Editing a nanobody against a GIY-YIG nuclease family protein

The starting design is a nanobody set against a GIY-YIG nuclease family protein from a Deltaproteobacteria bacterium. Its CDR2 loop lies along a target helix, CDR3 reaches the neighbouring strands, and CDR1 touches both regions.

Target: MAQVILYQVINIDREEMFFGTTSVELEKEVERLSKLGANGPMKEWKKGDILQWRPLTEKIDENVAKTLHAEIQKKTPPNKFRVIQT

Starting nanobody: QVQLQESGGGLVEAGGSLRLSCLGSGLYSDLLKMGWFRQAPGKEREFVASIFMIADYTNYADSVKGRFTISRDNAKNTVYLQMSSLKPEDTAVYYCAGEGITGQTVWGQGTQVTVSS

Here is the predicted structure of the unmutated complex.
């Protein structure tokens, strides 16, 4: 069974965040996302923005992670943070 | 913001059961996950169980799987830890913790659980 983590990336400067799943090391996933340009969730983010990222789960079944991803991105974050849908 | 208060700790014989409660106040609905941690004397605080506030996804430390159950009642702003088949090595101060969507953590003050042989 495929195993992934659910993770979060936060842009402190824009007060935006998004969630995703990955089977690779989280830092490598964030690097990959940063290179997607207009096709990715960071398309409006600028060089120099302060980013933070963290795992939300251990490695779990891919289908469970997909369900959690769909549910968590519906939550309204505090302090006017906006959730970019992915 | 969010304040957490544990209750339900005490002294119990090995093989017994206890139910811990964690009552939240303030901006409780902003939490992503709730969980229980424990710390025995001279040891680091360790993870016990967690539950997502928006789904019934739970996670347990290997040492408590099958014996402990975490649950929630969002209408009462309360998370529970049902502990069964208790062992002397479960003796610790148990802490409730909440994690907000931006990663911030709030802790309760802890409740002592002592399991006698």
């Amino acid at each position: 069974m495929a195993q992934v983590i659910l993770y979060q990336v936060i842009n402190i400067d824009r007060e935006e965040m998004f969630f995703g799943t990955t089977s690779v090391e989280l830092e490598k996933e964030v690097e990959r996302l940063s290179k997607l340009g207009a096709n990715g969730p960071m398309k409006e983010w600028k060089k120099g923005d302060i980013l933070q990222w963290r795992p939300l789960t251990e490695k779990i079944d891919e289908n469970v992670a997909k369900t959690l991803h769909a549910e968590i991105q519906k939550k309204t974050p505090p302090n006017k943070f906006r959730v970019i849908q992915t | 913001q969010v304040q957490l208060q544990e209750s339900g700790g005490g002294l119990v014989e090995a093989g017994g059961s206890l139910r811990l409660s964690c009552l939240g106040s303030g901006l409780y609905s902003d939490l992503l996950k709730m969980g229980w941690f424990r710390q025995a004397p001279g040891k680091e605080r360790e993870f016990v169980a967690s539950i997502f506030m928006i789904a019934d996804y739970t996670n347990y430390a290997d040492s408590v799987k099958g014996r402990f159950t975490i649950s929630r009642d969002n209408a009462k702003n309360t998370v529970y830890l049902q502990m069964s088949s208790l062992k002397p090595e479960d003796t610790a101060v148990y802490y409730c913790a909440g994690e907000g969507i931006t990663g911030q953590t709030v802790w309760g003050q802890g409740t002592q659980v002592t399991v006698s042989s």

Numbering runs sequentially along each chain, without an antibody scheme, and every edit is to the nanobody. Every structure here, and every gain or loss in binding, is estimated by computation rather than measured.

1. What happens on changing serine 29 to glutamine, leucine 32 to tyrosine and tyrosine 57 to serine? Ser29 makes a backbone hydrogen bond with the target's Lys75, Leu32 touches its Leu56 and Ile72, and Tyr57 covers its Ile60, Val64 and Leu68. The variant is predicted to bind more weakly. No reliable pose emerges, though serine may be too small to cover that hydrophobic patch.

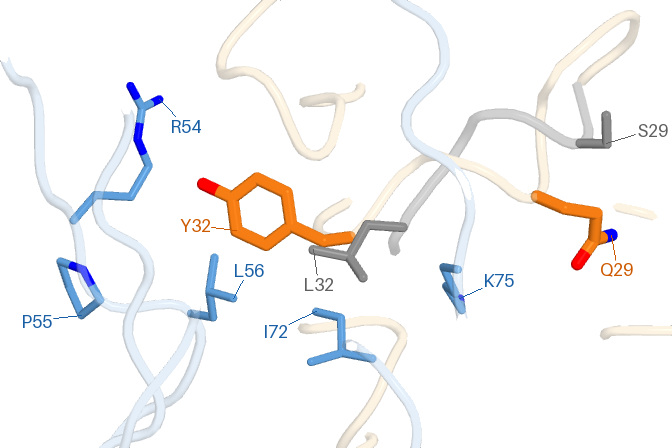
Leucine 32 to tyrosine and serine 29 to glutamine near the target's Leu56, Ile72 and Lys75, with old side chains gray, new ones orange and target residues blue. Throughout, dashed lines are the polar contacts of just the one model drawn; the text follows the consensus of the predictions, so the two can differ.

2. How about tyrosine 57 to arginine with glutamate 99 to lysine? Tyr57 lies on the patch, and Glu99 forms a salt bridge with the target's Arg54. Predicted binding is far weaker. The placement is uncertain, but lysine would face a like charge, and arginine would bring charge to a greasy surface.

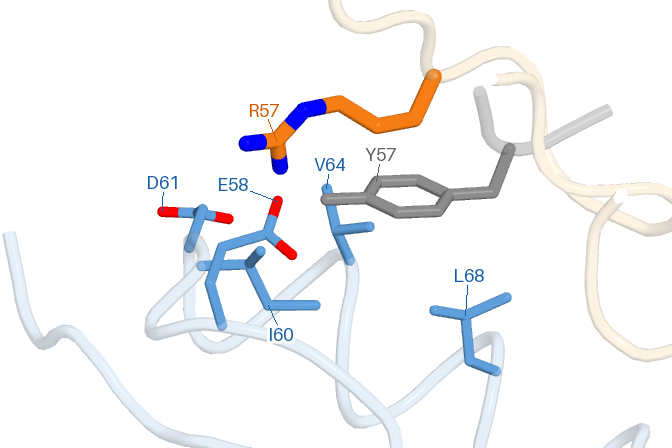
Tyrosine 57 to arginine beside the target's Ile60, Val64 and Leu68.

3. What follows from phenylalanine 52 to tyrosine and isoleucine 101 to aspartate? Phe52 touches the target's Thr57, while Ile101 nestles among its Met17, Phe19, Lys75, Pro77 and Pro78. This pair is expected to bind much more weakly, with no trustworthy pose. Burying a carboxylate in largely nonpolar surroundings is one plausible cost.

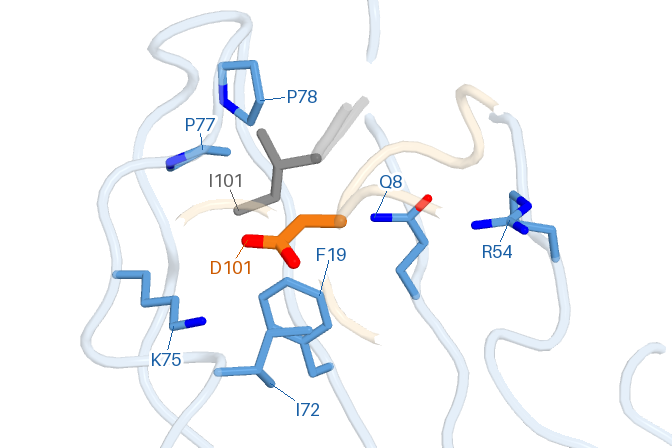
Isoleucine 101 to aspartate among the target's Phe19, Lys75, Pro77 and Pro78.

4. What if we change tyrosine 57 to valine and glutamate 99 to aspartate, shortening the residues on the patch and in the salt bridge? The result is predicted to bind more tightly and becomes the best design so far. Val57 retains only the target's Leu68, and Asp99 keeps the bridge. New contacts from the nanobody's Leu32, Phe52 and Thr102 may outweigh the lost coverage.

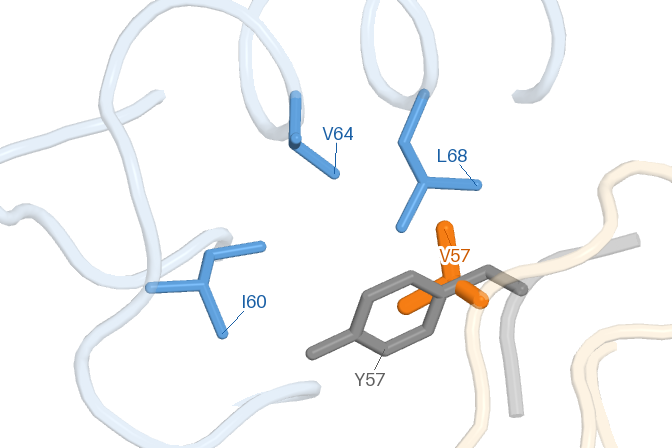
Tyrosine 57 to valine by the target's Ile60, Val64 and Leu68.

5. Where do isoleucine 54 to tyrosine, aspartate 56 to arginine and valine 57 to tyrosine lead? Ile54 touches the target's Glu71 and Ile72, Val57 its Leu68, and Asp56 nothing consistently. Modelled binding tightens, and all three edits carry forward. The pose shifts: Tyr54 lies against the target's Lys75, Thr76 and Pro77, Arg56 meets its Glu71 with a backbone hydrogen bond, and Tyr57 covers the patch again. The broader CDR2 contact probably helps, although no edit can be singled out.

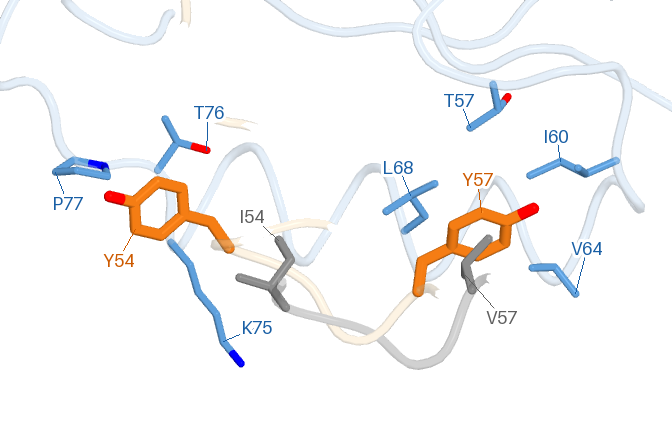
Isoleucine 54 to tyrosine and valine 57 to tyrosine with the target's Leu68, Lys75, Thr76 and Pro77.

6. What comes of lysine 33 to arginine, tyrosine 54 to serine and arginine 56 to proline? Lys33 hydrogen-bonds to the backbone of the target's Leu56, while Tyr54 and Arg56 hold the contacts just described. Far weaker binding is predicted. Arg33 keeps the bond but approaches the target's positive Arg54, Ser54 only grazes the helix, and Pro56 has no lasting partner. Repulsion and lost packing could both contribute.

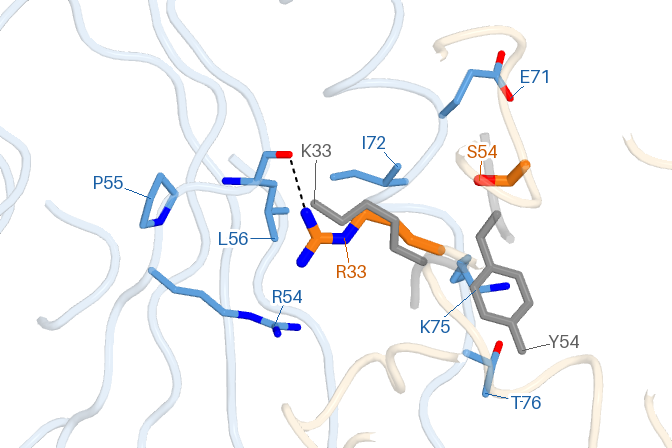
Tyrosine 54 to serine and lysine 33 to arginine near the target's Arg54, Leu56 and Lys75.

7. Now, what of tyrosine 54 to aspartate and aspartate 99 to glutamate? Tyr54 rests on the target's Lys75 through Pro77, and Asp99 pairs with its Arg54. The design is predicted to bind much more weakly. Glu99 preserves that pairing and Asp54 gains a salt bridge to the target's Lys75, which seems a poor substitute for the ring's packing.

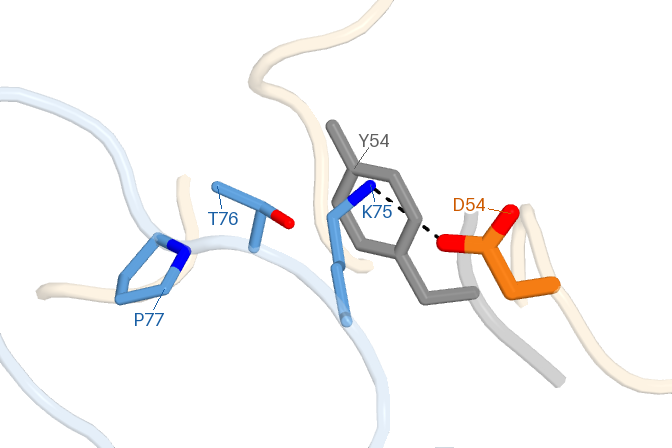
Tyrosine 54 to aspartate beside the target's Lys75, Thr76 and Pro77.

8. How do phenylalanine 52 to valine and tyrosine 57 to tryptophan fare? Phe52 now touches the target's Leu6, Leu56, Thr57, Leu68 and Ile72, and Tyr57 spans the patch. Computed binding weakens sharply, and the pose is unreliable. Valine may reach too little, or tryptophan may crowd the helix.

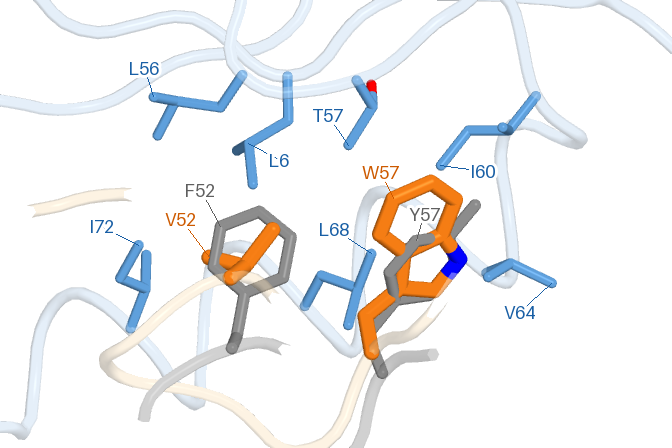
Tyrosine 57 to tryptophan and phenylalanine 52 to valine around the target's Leu56, Leu68 and Ile72.

9. What do aspartate 99 to serine, glycine 100 to threonine and isoleucine 101 to threonine do? All three original residues bond with the target's Arg54, and Ile101 also engages its Gln8 and Met17. The prediction is much weaker binding, without a dependable pose. Removing both the negative charge and a hydrophobic side chain probably loosens CDR3.

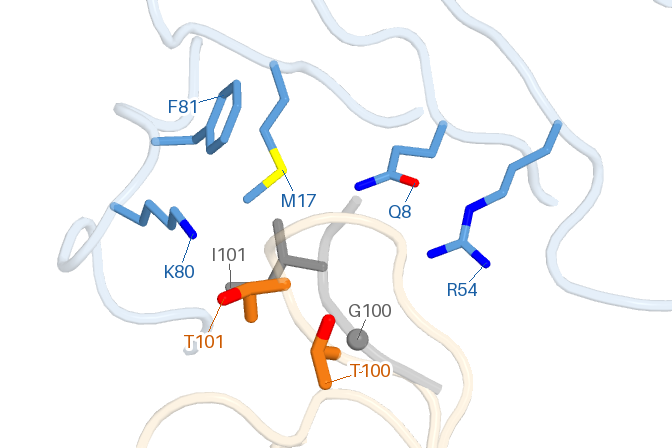
Isoleucine 101 to threonine and glycine 100 to threonine, laid onto the earlier pose near the target's Gln8, Met17 and Arg54.

10. What about serine 29 to leucine with alanine 55 to arginine? Ser29 hydrogen-bonds to the target's Asn79, and Ala55 sits against its Glu71 and Ile72. The variant is expected to bind far more weakly and cannot be placed with confidence. Leucine lacks serine's hydroxyl, and arginine may not fit against the helix.

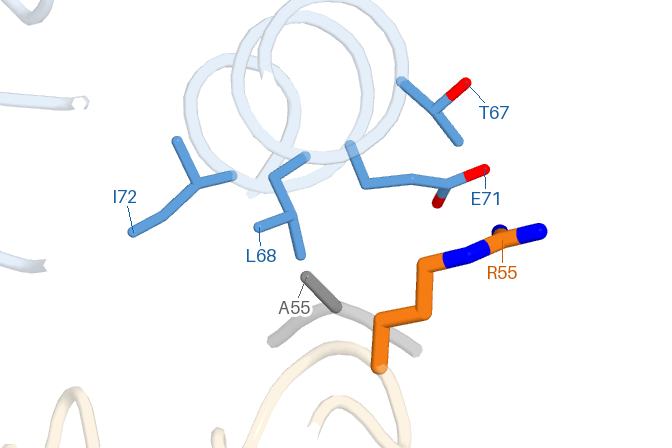
Alanine 55 to arginine by the target's Glu71 and Ile72.

11. What results from phenylalanine 52 to methionine and tyrosine 57 to serine? The two rings cover target surface that includes Leu56, Ile60 and Leu68. Predicted binding is again much weaker, with the pose in doubt. As in step 1, serine may leave the patch bare.

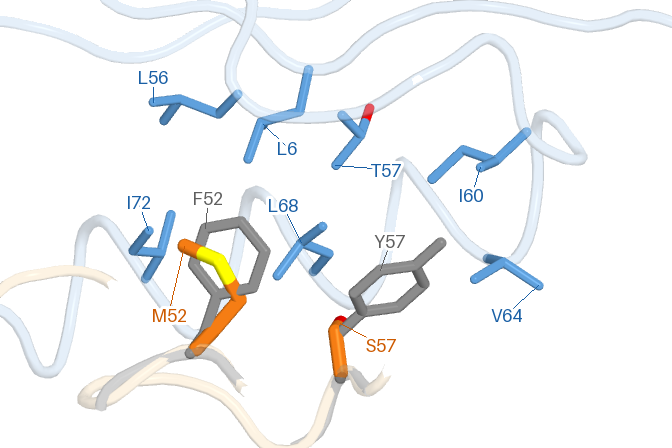
Phenylalanine 52 to methionine and tyrosine 57 to serine, laid onto the earlier pose by the target's Leu56, Ile60 and Leu68.

12. Where do leucine 32 to phenylalanine, phenylalanine 52 to tryptophan and tyrosine 54 to glutamate take us? Leu32 and Phe52 share the target's Leu56 and Ile72, and Tyr54 lies on its Lys75 through Pro77. The trio is predicted to bind far more weakly. Both new rings find packing, but the pose moves and Ala55 leaves the helix. Glu54 pairs with the target's Lys75, again apparently failing to replace tyrosine.

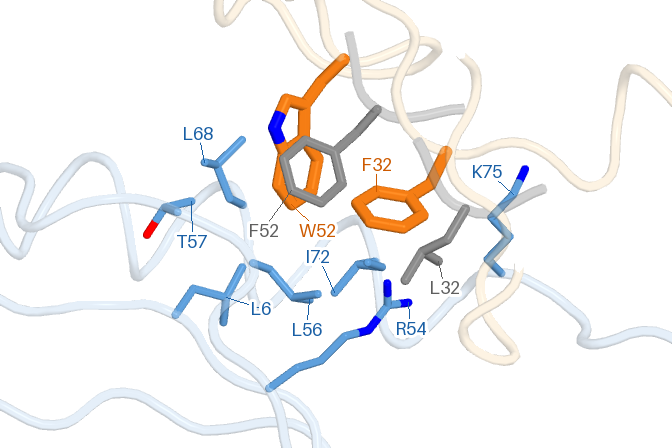
Phenylalanine 52 to tryptophan and leucine 32 to phenylalanine against the target's Leu56, Ile72 and Lys75.

13. How does the design take glycine 100 to glutamate and isoleucine 101 to leucine? Both residues make backbone hydrogen bonds with the target's Arg54, and Ile101 also meets its Gln8 and Met17. Binding is modelled as weaker. Glu100 keeps its bond, but Leu101 loses the one to Arg54, and Thr102 leaves the target's Ile10. CDR3 may sit less snugly.

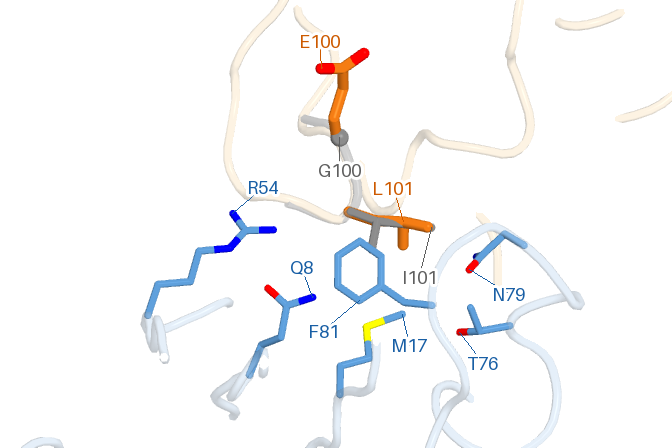
Isoleucine 101 to leucine and glycine 100 to glutamate near the target's Gln8, Met17 and Arg54.

14. What if we change tyrosine 54 to valine and isoleucine 101 to threonine, where the old residues touch the target's Lys75 through Pro77 and its Gln8, Met17 and Arg54, respectively? This design is predicted to bind more weakly. Val54 touches the target's Ile72 and Lys75, while Thr101 gives up Met17 and Arg54. Reduced reach at either position could be responsible.

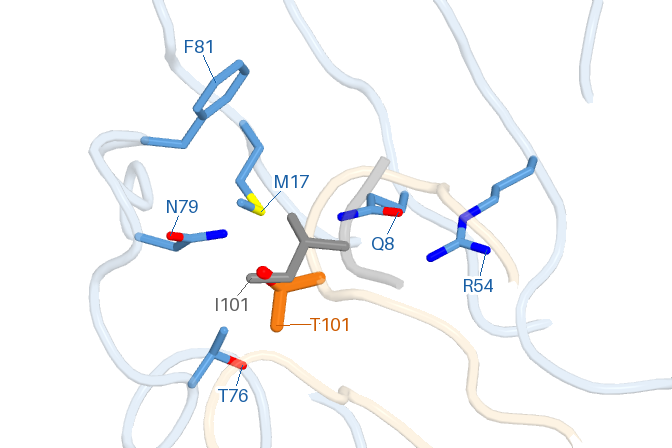
Isoleucine 101 to threonine near the target's Gln8, Met17 and Thr76.

15. What happens with phenylalanine 52 to leucine and aspartate 99 to glutamate? Phe52 has five target neighbours, including Leu56 and Ile72, and Asp99 bridges to the target's Arg54. The pair is predicted to bind more tightly, making it the best design so far. Leu52 only brushes the surface, but Glu99 now lies along that arginine as well as pairing with it. Asp30 gains a hydrogen bond to the target's Asn79, and Tyr57 trades the target's Ile60 and Val64 for its Thr57. The smaller leucine may let neighbouring residues settle, though neither edit is isolated.

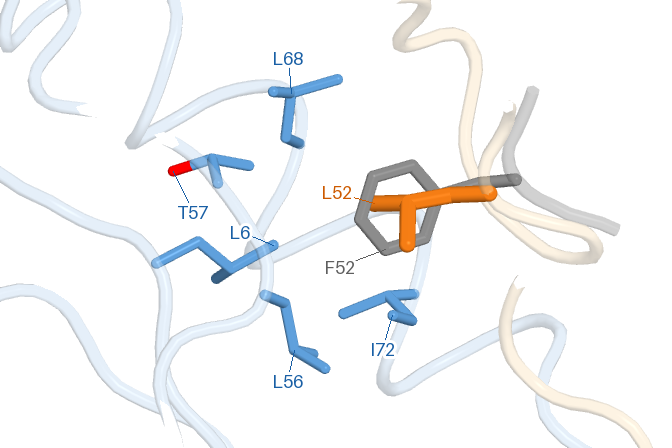
Phenylalanine 52 to leucine among the target's Leu6, Leu56, Thr57 and Ile72.

16. How about serine 29 to aspartate and leucine 32 to tryptophan? Ser29 bonds to the target's Asn79, while Leu32 lightly touches its Gln8, Phe19, Arg54 and Thr76. Predicted binding becomes far weaker. Asp29 finds no stable partner, and Trp32 presses on the target's Arg54 and Leu56. Asp30 and Lys33 lose their hydrogen bonds, perhaps displaced by the bulky ring.

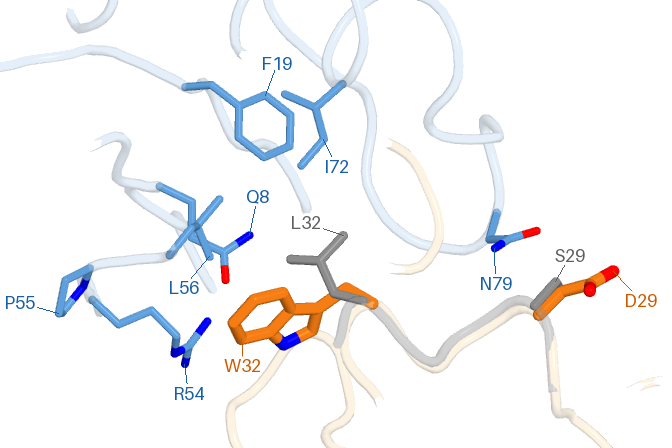
Leucine 32 to tryptophan and serine 29 to aspartate near the target's Arg54, Leu56 and Asn79.

17. What follows from alanine 55 to proline and tyrosine 57 to histidine? Ala55 touches the target's Glu71 and Ile72, while Tyr57 contacts its Thr57 and Leu68 and hydrogen-bonds to its Glu58 backbone. The variant is expected to bind much more weakly, with no convincing pose. Proline could distort CDR2, and histidine is shorter and more polar than tyrosine.

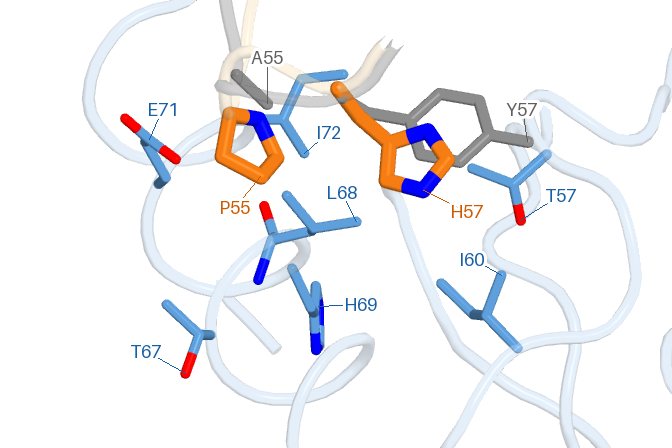
Tyrosine 57 to histidine and alanine 55 to proline, laid onto the earlier pose by the target's Thr57, Leu68 and Ile72.

18. What do serine 29 to tyrosine and lysine 33 to methionine bring? Ser29 hydrogen-bonds to the target's Asn79, and Lys33 both touches its Leu56 and bonds to that residue's backbone. Weaker binding is predicted. Met33 keeps only the packing and Tyr29 makes no steady contact, so the two lost hydrogen bonds are the likely cost.

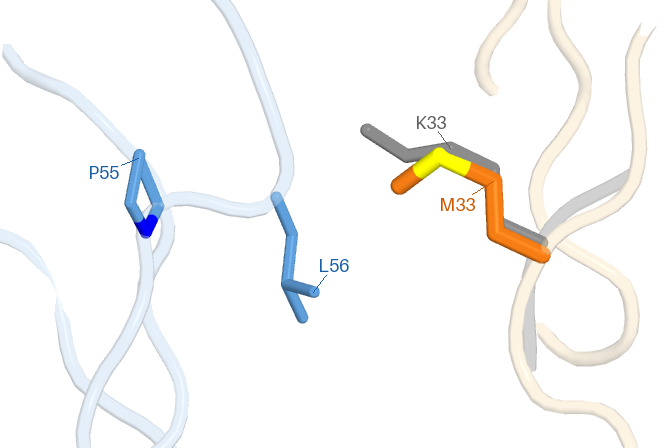
Lysine 33 to methionine beside the target's Pro55 and Leu56.

The best design overall comes from step 15. It has a confidently modelled interface and is predicted to bind far more tightly than the start. Positions 57 and 99 have returned to their original residues, leaving three net edits: phenylalanine 52 to leucine, isoleucine 54 to tyrosine and aspartate 56 to arginine.

Final nanobody: QVQLQESGGGLVEAGGSLRLSCLGSGLYSDLLKMGWFRQAPGKEREFVASILMYARYTNYADSVKGRFTISRDNAKNTVYLQMSSLKPEDTAVYYCAGEGITGQTVWGQGTQVTVSS

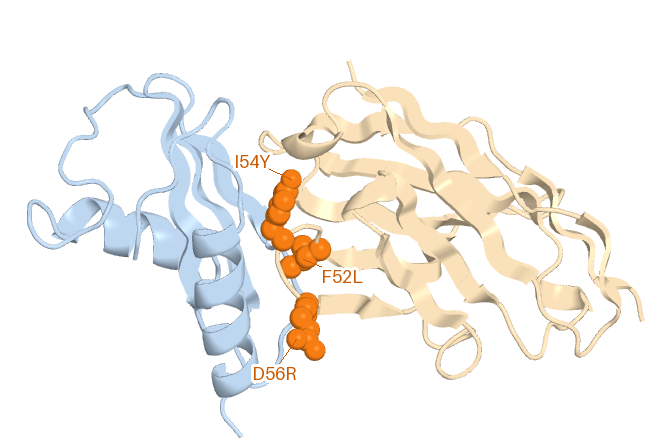
The whole final complex, with the target pale blue, the nanobody pale orange and side chains that differ from the start as orange spheres.

Because the edits come in groups, preferences at single positions remain inferences. In CDR2, the predictions favor tyrosine at 54 against the target's Lys75 through Pro77, a small alanine at 55, arginine at 56 by its Glu71, and tyrosine or valine at 57 on its Leu68. Leucine or phenylalanine suits 52. In CDR3, they favor an acid at 99 facing the target's Arg54, glycine at 100, and isoleucine at 101 against its Met17. In CDR1, they favor Ser29 and Asp30 bonding to the target's Asn79, and Lys33 bonding to its Leu56 backbone. They disfavor acids at 54 or 101, aromatic rings at 32, serine or arginine at 57, and added positive charge near the target's Arg54.